Editing a nanobody against the helical face of a monooxygenase

A histidine, able both to form hydrogen bonds and to lie flat against other side chains, stands out on a helical surface of leucines and glutamates in the target, an antibiotic biosynthesis monooxygenase from Oceanospirillales. The binder is a 113-residue nanobody. All structures and binding effects described here are predicted by computation, and none is measured in a laboratory.

Target sequence: MYVVIFTANIKELDQHYISLADTLRQRAIEIYGCTEFISTSQSKREVALSYWPSLESIKRWKADELHLEAQELGKLSWYRGYRVQVCEVLHSYSD

Starting nanobody: EVQLVESGGGVVQPGGSLRLSCVASRISESIDMLAWYRQTPGNQRDWLATIFRLGYKLYADSVKGRFTVSRDNAKNTVYLQMNSLRPEDTALYYCRDHEYGYWGQGTLVTVSS

The predicted pose of the binder on its target:
Amino acid sequence: MYVVIFTANIKELDQHYISLADTLRQRAIEIYGCTEFISTSQSKREVALSYWPSLESIKRWKADELHLEAQELGKLSWYRGYRVQVCEVLHSYSD
Amino acid sequence: EVQLVESGGGVVQPGGSLRLSCVASRISESIDMLAWYRQTPGNQRDWLATIFRLGYKLYADSVKGRFTVSRDNAKNTVYLQMNSLRPEDTALYYCRDHEYGYWGQGTLVTVSS
Repeated sequence: MYVVIFTANIKELDQHYISLADTLRQRAIEIYGCTEFISTSQSKREVALSYWPSLESIKRWKADELHLEAQELGKLSWYRGYRVQVCEVLHSYSD
Repeated sequence: EVQLVESGGGVVQPGGSLRLSCVASRISESIDMLAWYRQTPGNQRDWLATIFRLGYKLYADSVKGRFTVSRDNAKNTVYLQMNSLRPEDTALYYCRDHEYGYWGQGTLVTVSS
């Protein structure tokens, strides 16, 4: 199980951003095998976590043409900066 | 440098339809992403619709189901088909090139009985 951690410093958010982000979340889950997608914002920092069964599923998602176009739009319009980390989940438990 | 020219605005009755055009002149590159906005006096420009390079389309909730964006690459033109028009759709309509950030001059749409 892998988690992709997206962290961004937000320049501006609008309905356009919200609509595109929701579309991308749905595509990741429905087409590319993302098992869970959670996001939250604090001040002008956004954090998004997505969970993936394999590195191959993440690779396919990174190559999605709408995802690539949206990343370019985000750099131009909505983010001052962002970071992506791909992590392996070594242990998991819940209550 | 990209120049954008909107056209197709006019006066129409409630319930009517209009088709707006945005023609892009390119100096060096294709336009990948183009969006439509509208503005009423004293307000910020509101996003309406975006068409992406591969044809994916995105709409604001306020126009979903009534407006349709489309593209003719041979003519380097993006269209906004507006159906079931309402008085609150009265505004100056702009297209925008999001890759370079250019705006057109706008075309006026008036919906009145």

Numbering is sequential along each chain, without an antibody numbering scheme. In the starting model, the binder's CDR2 supplies most contacts. F52 lies against target L20, L66, E69 and L73, with Y56 on target L66 and L58 on target S19, L20 and T23. Binder W47, T50 and H98 surround the target histidine, H16. Each step edits the binder and is compared with the reference, the best design up to that point.

The first step, R53W in CDR2, is predicted to be strongly deleterious. R53 forms a backbone hydrogen bond with target E69, whereas the tryptophan variant cannot be placed reliably on the target. A bulky, rigid ring may be hard to accommodate here.

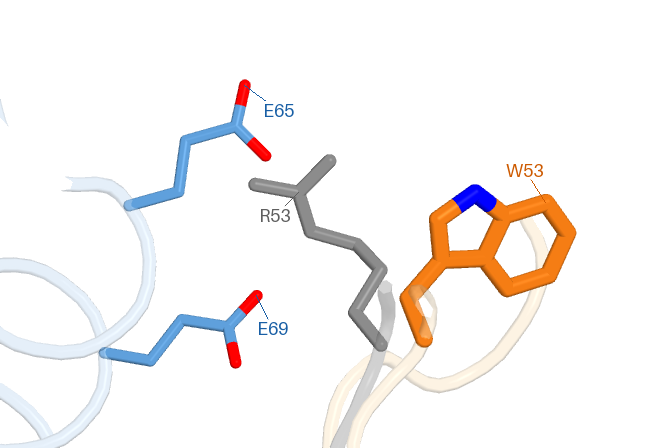
R53W near target E65 and E69, with the old side chain in gray, the new one in orange and target residues in blue. Throughout, dashed lines are the polar contacts of just the one model drawn; some don't hold up in repeat predictions, and the text doesn't count them.

Y56Q, further along CDR2, is predicted to be deleterious. The tyrosine rests against target L66, and with glutamine the binding mode becomes uncertain. A flexible amide is probably a poorer cover for leucine than a flat ring.

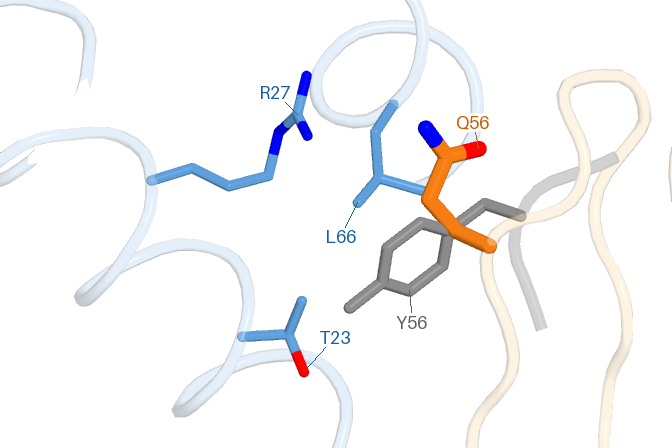
Y56Q with target T23, R27 and L66.

For F52Y+L54G, the predicted effect is beneficial. Y52 still touches target L20, L66 and L73, and gains a hydrogen bond to H16, presumably through its hydroxyl. G54 gives up the leucine's contact with target E65 and makes a backbone hydrogen bond to E69. Either edit could account for the gain, and both enter the reference.

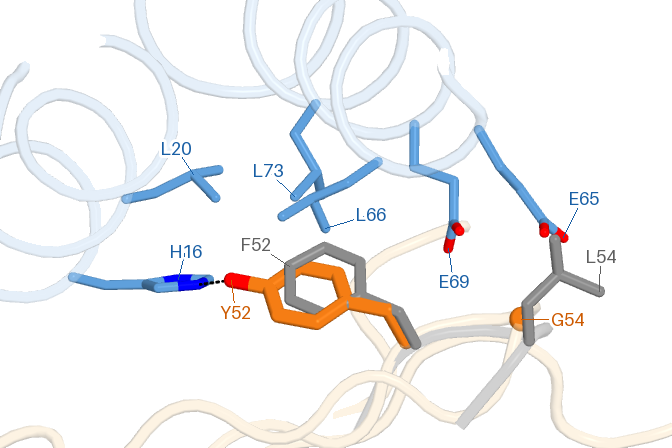
F52Y+L54G with target H16, L20, E65, L66, E69 and L73.

Y52A+Y56G is predicted to be strongly deleterious. In the reference, Y52 links target H16 to the leucines, and Y56 covers target T23 and L66. Removing both rings leaves no dependable model of the complex, plausibly because so much nonpolar contact disappears together.

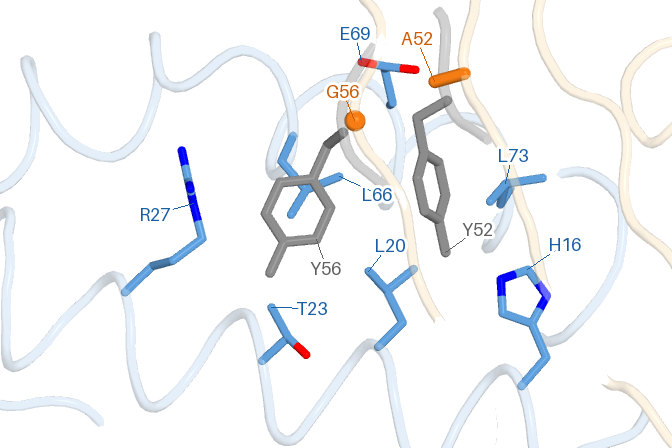
Y52A+Y56G laid onto the earlier design's pose, with target H16, L20, T23, R27, L66, E69 and L73.

The next step, R53G+E99K, is predicted to be beneficial. G53 keeps the backbone hydrogen bond to target E69 but loses the arginine's contact with that residue and its salt bridge to E72. In CDR3, where E99 only grazes target L76, K99 lies against it and takes over the bridge to E72. Replacing an acid with a base should suit this acidic edge, although the two edits are not tested apart. Both are carried forward.

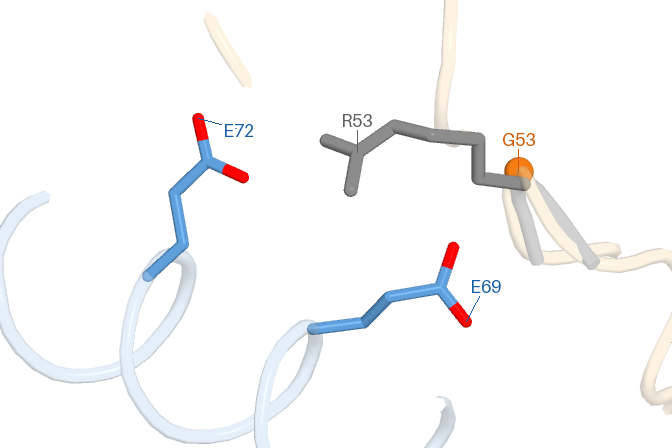
R53G with target E69 and E72.

Y52H, made on this new reference, is predicted to be strongly deleterious. Tyrosine hydrogen-bonds to target H16 and contacts L20 and L66, while the histidine variant has no well-defined placement. Its shorter, more polar ring probably cannot both reach H16 and cover the leucines.

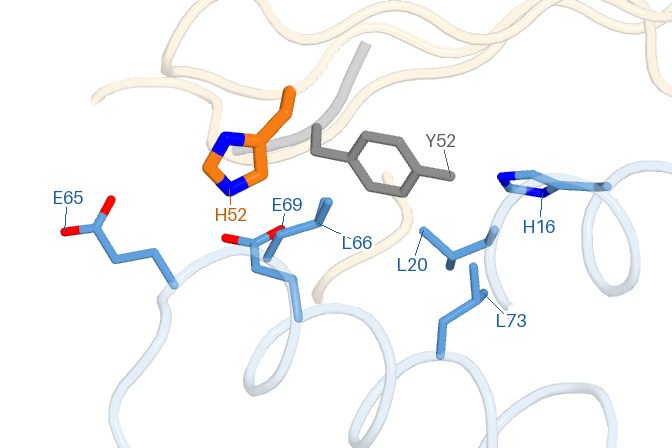
Y52H with target H16, L20, E65, L66, E69 and L73.

With Y56V+L58H, the prediction is strongly deleterious. V56 touches target E65 and L66 but leaves T23. H58 keeps the leucine's contacts with target S19 and L20 and adds hydrogen bonds to S19 and T23. Elsewhere, binder W47 gains a backbone hydrogen bond to target Q15, and K99 loses its bridge to E72. The new hydrogen bonds apparently do not repay the lost ring, the lost bridge or the polarity placed beside L20.

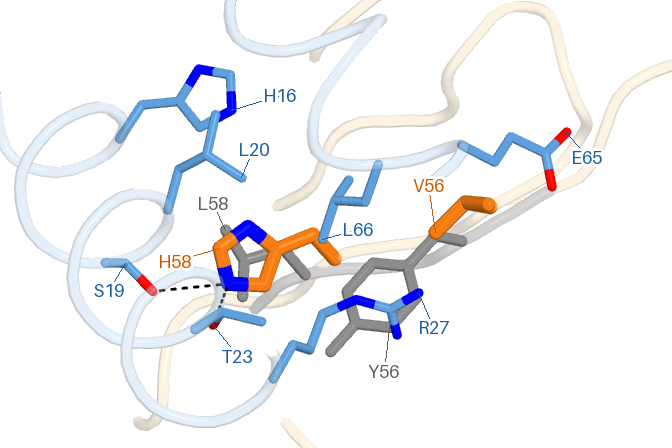
Y56V+L58H with target H16, S19, L20, T23, R27, E65 and L66.

The single edit L58Y is predicted to be strongly deleterious. Leucine sits against target S19 and L20, and tyrosine leaves the complex without a trustworthy arrangement. The space beside this helix may be too tight for a ring.

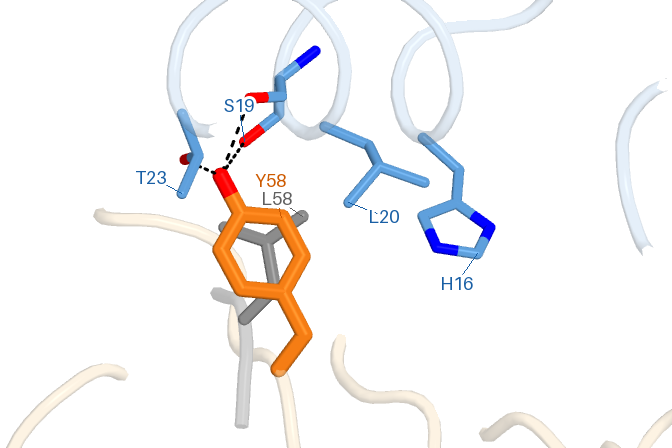
L58Y with target H16, S19, L20 and T23.

In CDR3, H98L is predicted to be beneficial. H98 hydrogen-bonds to target H16 and touches both H16 and L73, whereas L98 touches only L73. A nonpolar partner for L73 thus seems worth more than this hydrogen bond, perhaps because binder T50 and Y52 already serve H16. L98 joins the reference.

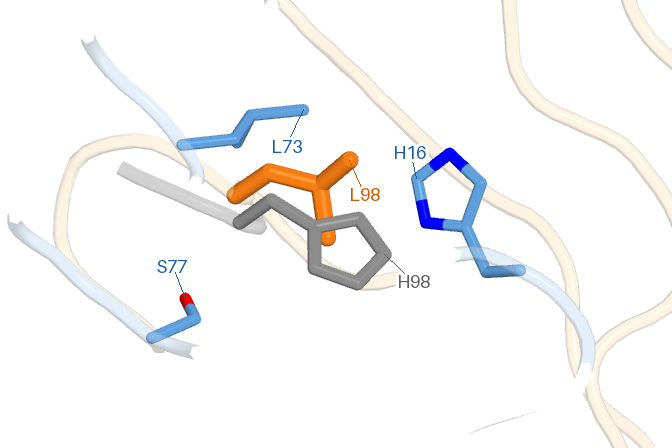
H98L with target H16, L73 and S77.

G53Q+L58F is predicted to be strongly deleterious. Q53 retains the backbone hydrogen bond to target E69, and F58 extends the leucine's contacts to target T23 and L66. Binder Y56 trades T23 for contact and a hydrogen bond with target R27, D61 bonds to target Q15, and W47 loses target S19. The added contacts do not explain the outcome, though the rearrangement suggests that the larger ring displaces its neighbors.

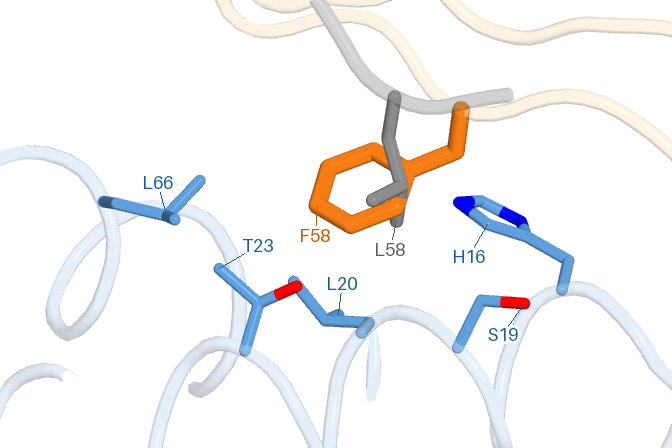
L58F with target H16, S19, L20, T23 and L66.

The prediction for Y56L is deleterious. Leucine keeps the contact with target L66 but not with T23. Binder L58 shifts from target S19 to T23, and M33 in CDR1 loses target E72. Hydrophobicity alone appears insufficient at position 56, where the tyrosine spans two helical segments.

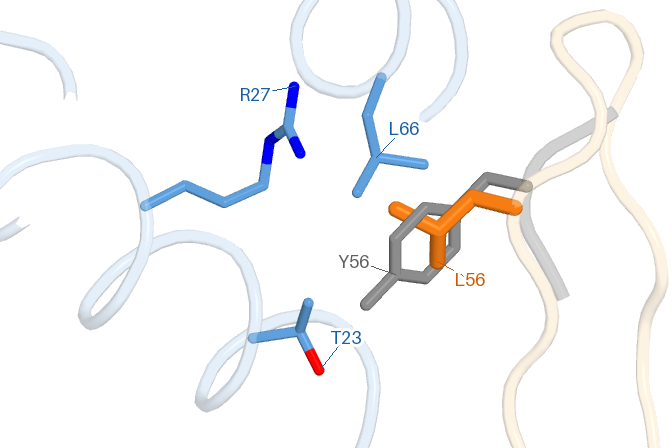
Y56L with target T23, R27 and L66.

Y56L+L98Q is predicted to be deleterious. L56 again reaches only target L66, and Q98 stays against target L73. Binder D61 gains contact and hydrogen bonds with target Q15, but the G54 bond to target E69 is lost, as are the contacts of M33 with E72 and W47 with S19. Since Y56L is unfavorable by itself, the glutamine's share is unclear.

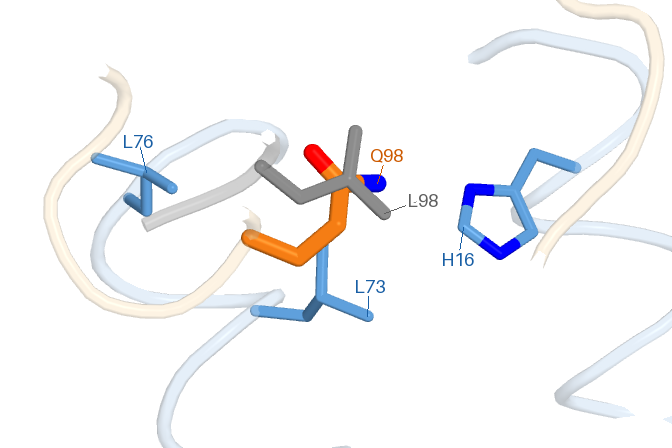
L98Q with target H16, L73 and L76.

L98K is predicted to be strongly deleterious. Leucine offers target L73 a nonpolar surface, and with lysine no reliable binding mode emerges. Placing a charge against L73 probably costs hydration that the site cannot replace.

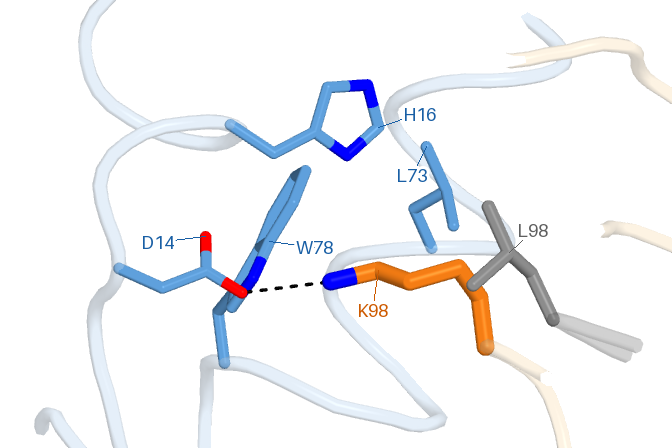
L98K with target D14, H16, L73 and W78.

For Y52F+Y56T, the predicted effect is deleterious. F52 preserves the ring's contacts with target L20, L66, E69 and L73 but cannot hydrogen-bond to H16. T56 touches target L66 and leaves T23, which binder L58 picks up. Both the missing hydroxyl at 52 and the shorter side chain at 56 may contribute.

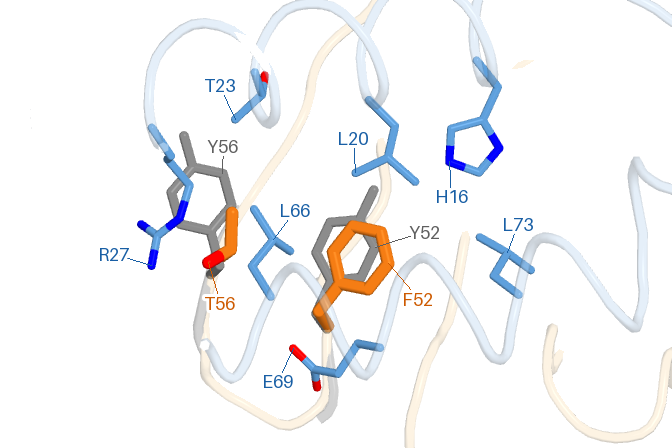
Y52F+Y56T with target H16, L20, T23, R27, L66, E69 and L73.

G54Y+Y56S is predicted to be deleterious. Y54 keeps the backbone hydrogen bond to target E69 and adds contacts with E65 and E69. S56 only brushes target L66, and T23 again passes to binder L58. A ring beside the glutamates does not seem to replace the one over L66.

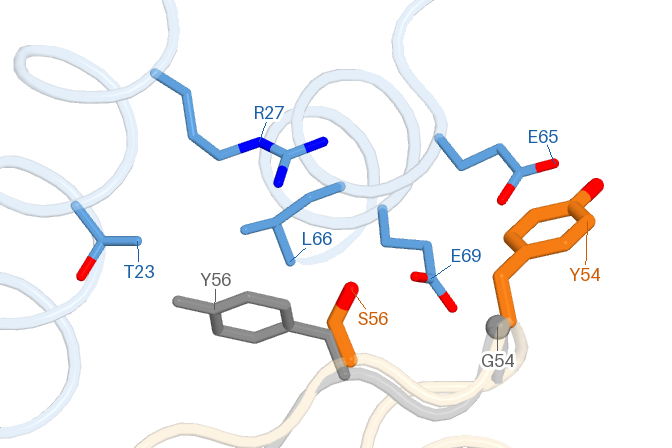
G54Y+Y56S with target T23, R27, E65, L66 and E69.

G53I+L58F is predicted to be strongly deleterious. I53 scarcely meets target E69, and the backbone bonds to it from both 53 and 54 disappear. F58 again spreads to target T23 and L66, with binder Y56 gaining target R27, D61 gaining Q15, W47 losing S19 and M33 losing E72. A branched residue may distort the loop, but its effect cannot be separated from that of F58.

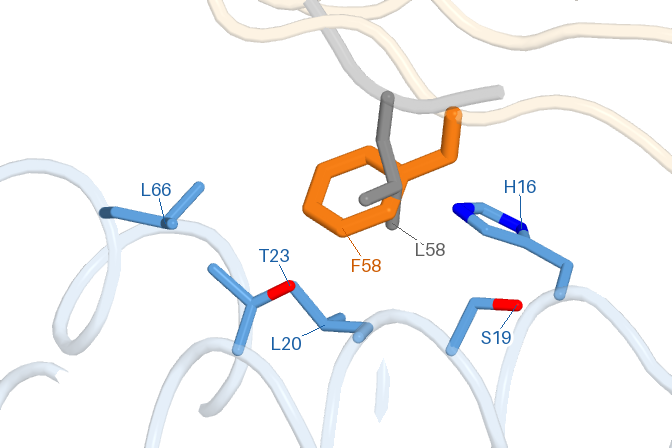
L58F with target H16, S19, L20, T23 and L66.

The best design overall carries F52Y+R53G+L54G+H98L+E99K. It is predicted to be a large improvement on the start, and its interface is modelled with confidence.

Final nanobody: EVQLVESGGGVVQPGGSLRLSCVASRISESIDMLAWYRQTPGNQRDWLATIYGGGYKLYADSVKGRFTVSRDNAKNTVYLQMNSLRPEDTALYYCRDLKYGYWGQGTLVTVSS

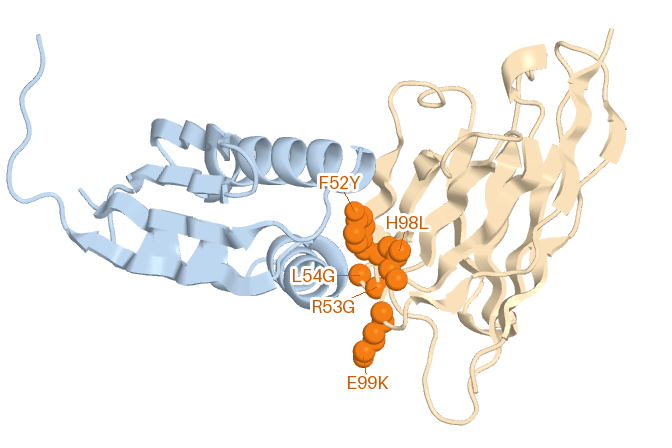
The final complex, with the target in pale blue, the binder in pale orange and side chains that differ from the start as orange spheres.

The predictions favor a binder that covers the target's leucines while satisfying H16. Tyrosine at binder position 52 does both, supported at H16 by W47 and T50. Position 56 favors a tyrosine spanning target T23 and L66, position 58 a leucine against S19 and L20, and position 98 a leucine that joins M33 on L73. Glycines at 53 and 54 suit backbone hydrogen bonding to target E69, although neither is tested alone. K99 is retained, but its bridge to target E72 is absent from the final model, and binder D32 remains close to the like charges of E69 and E72.

The computed outcomes argue against smaller side chains at 52 and 56, rings at 58, tryptophan at 53 and lysine at 98. Extra contacts or hydrogen bonds at the edge of the site are not predicted to make up for disturbing this largely nonpolar center.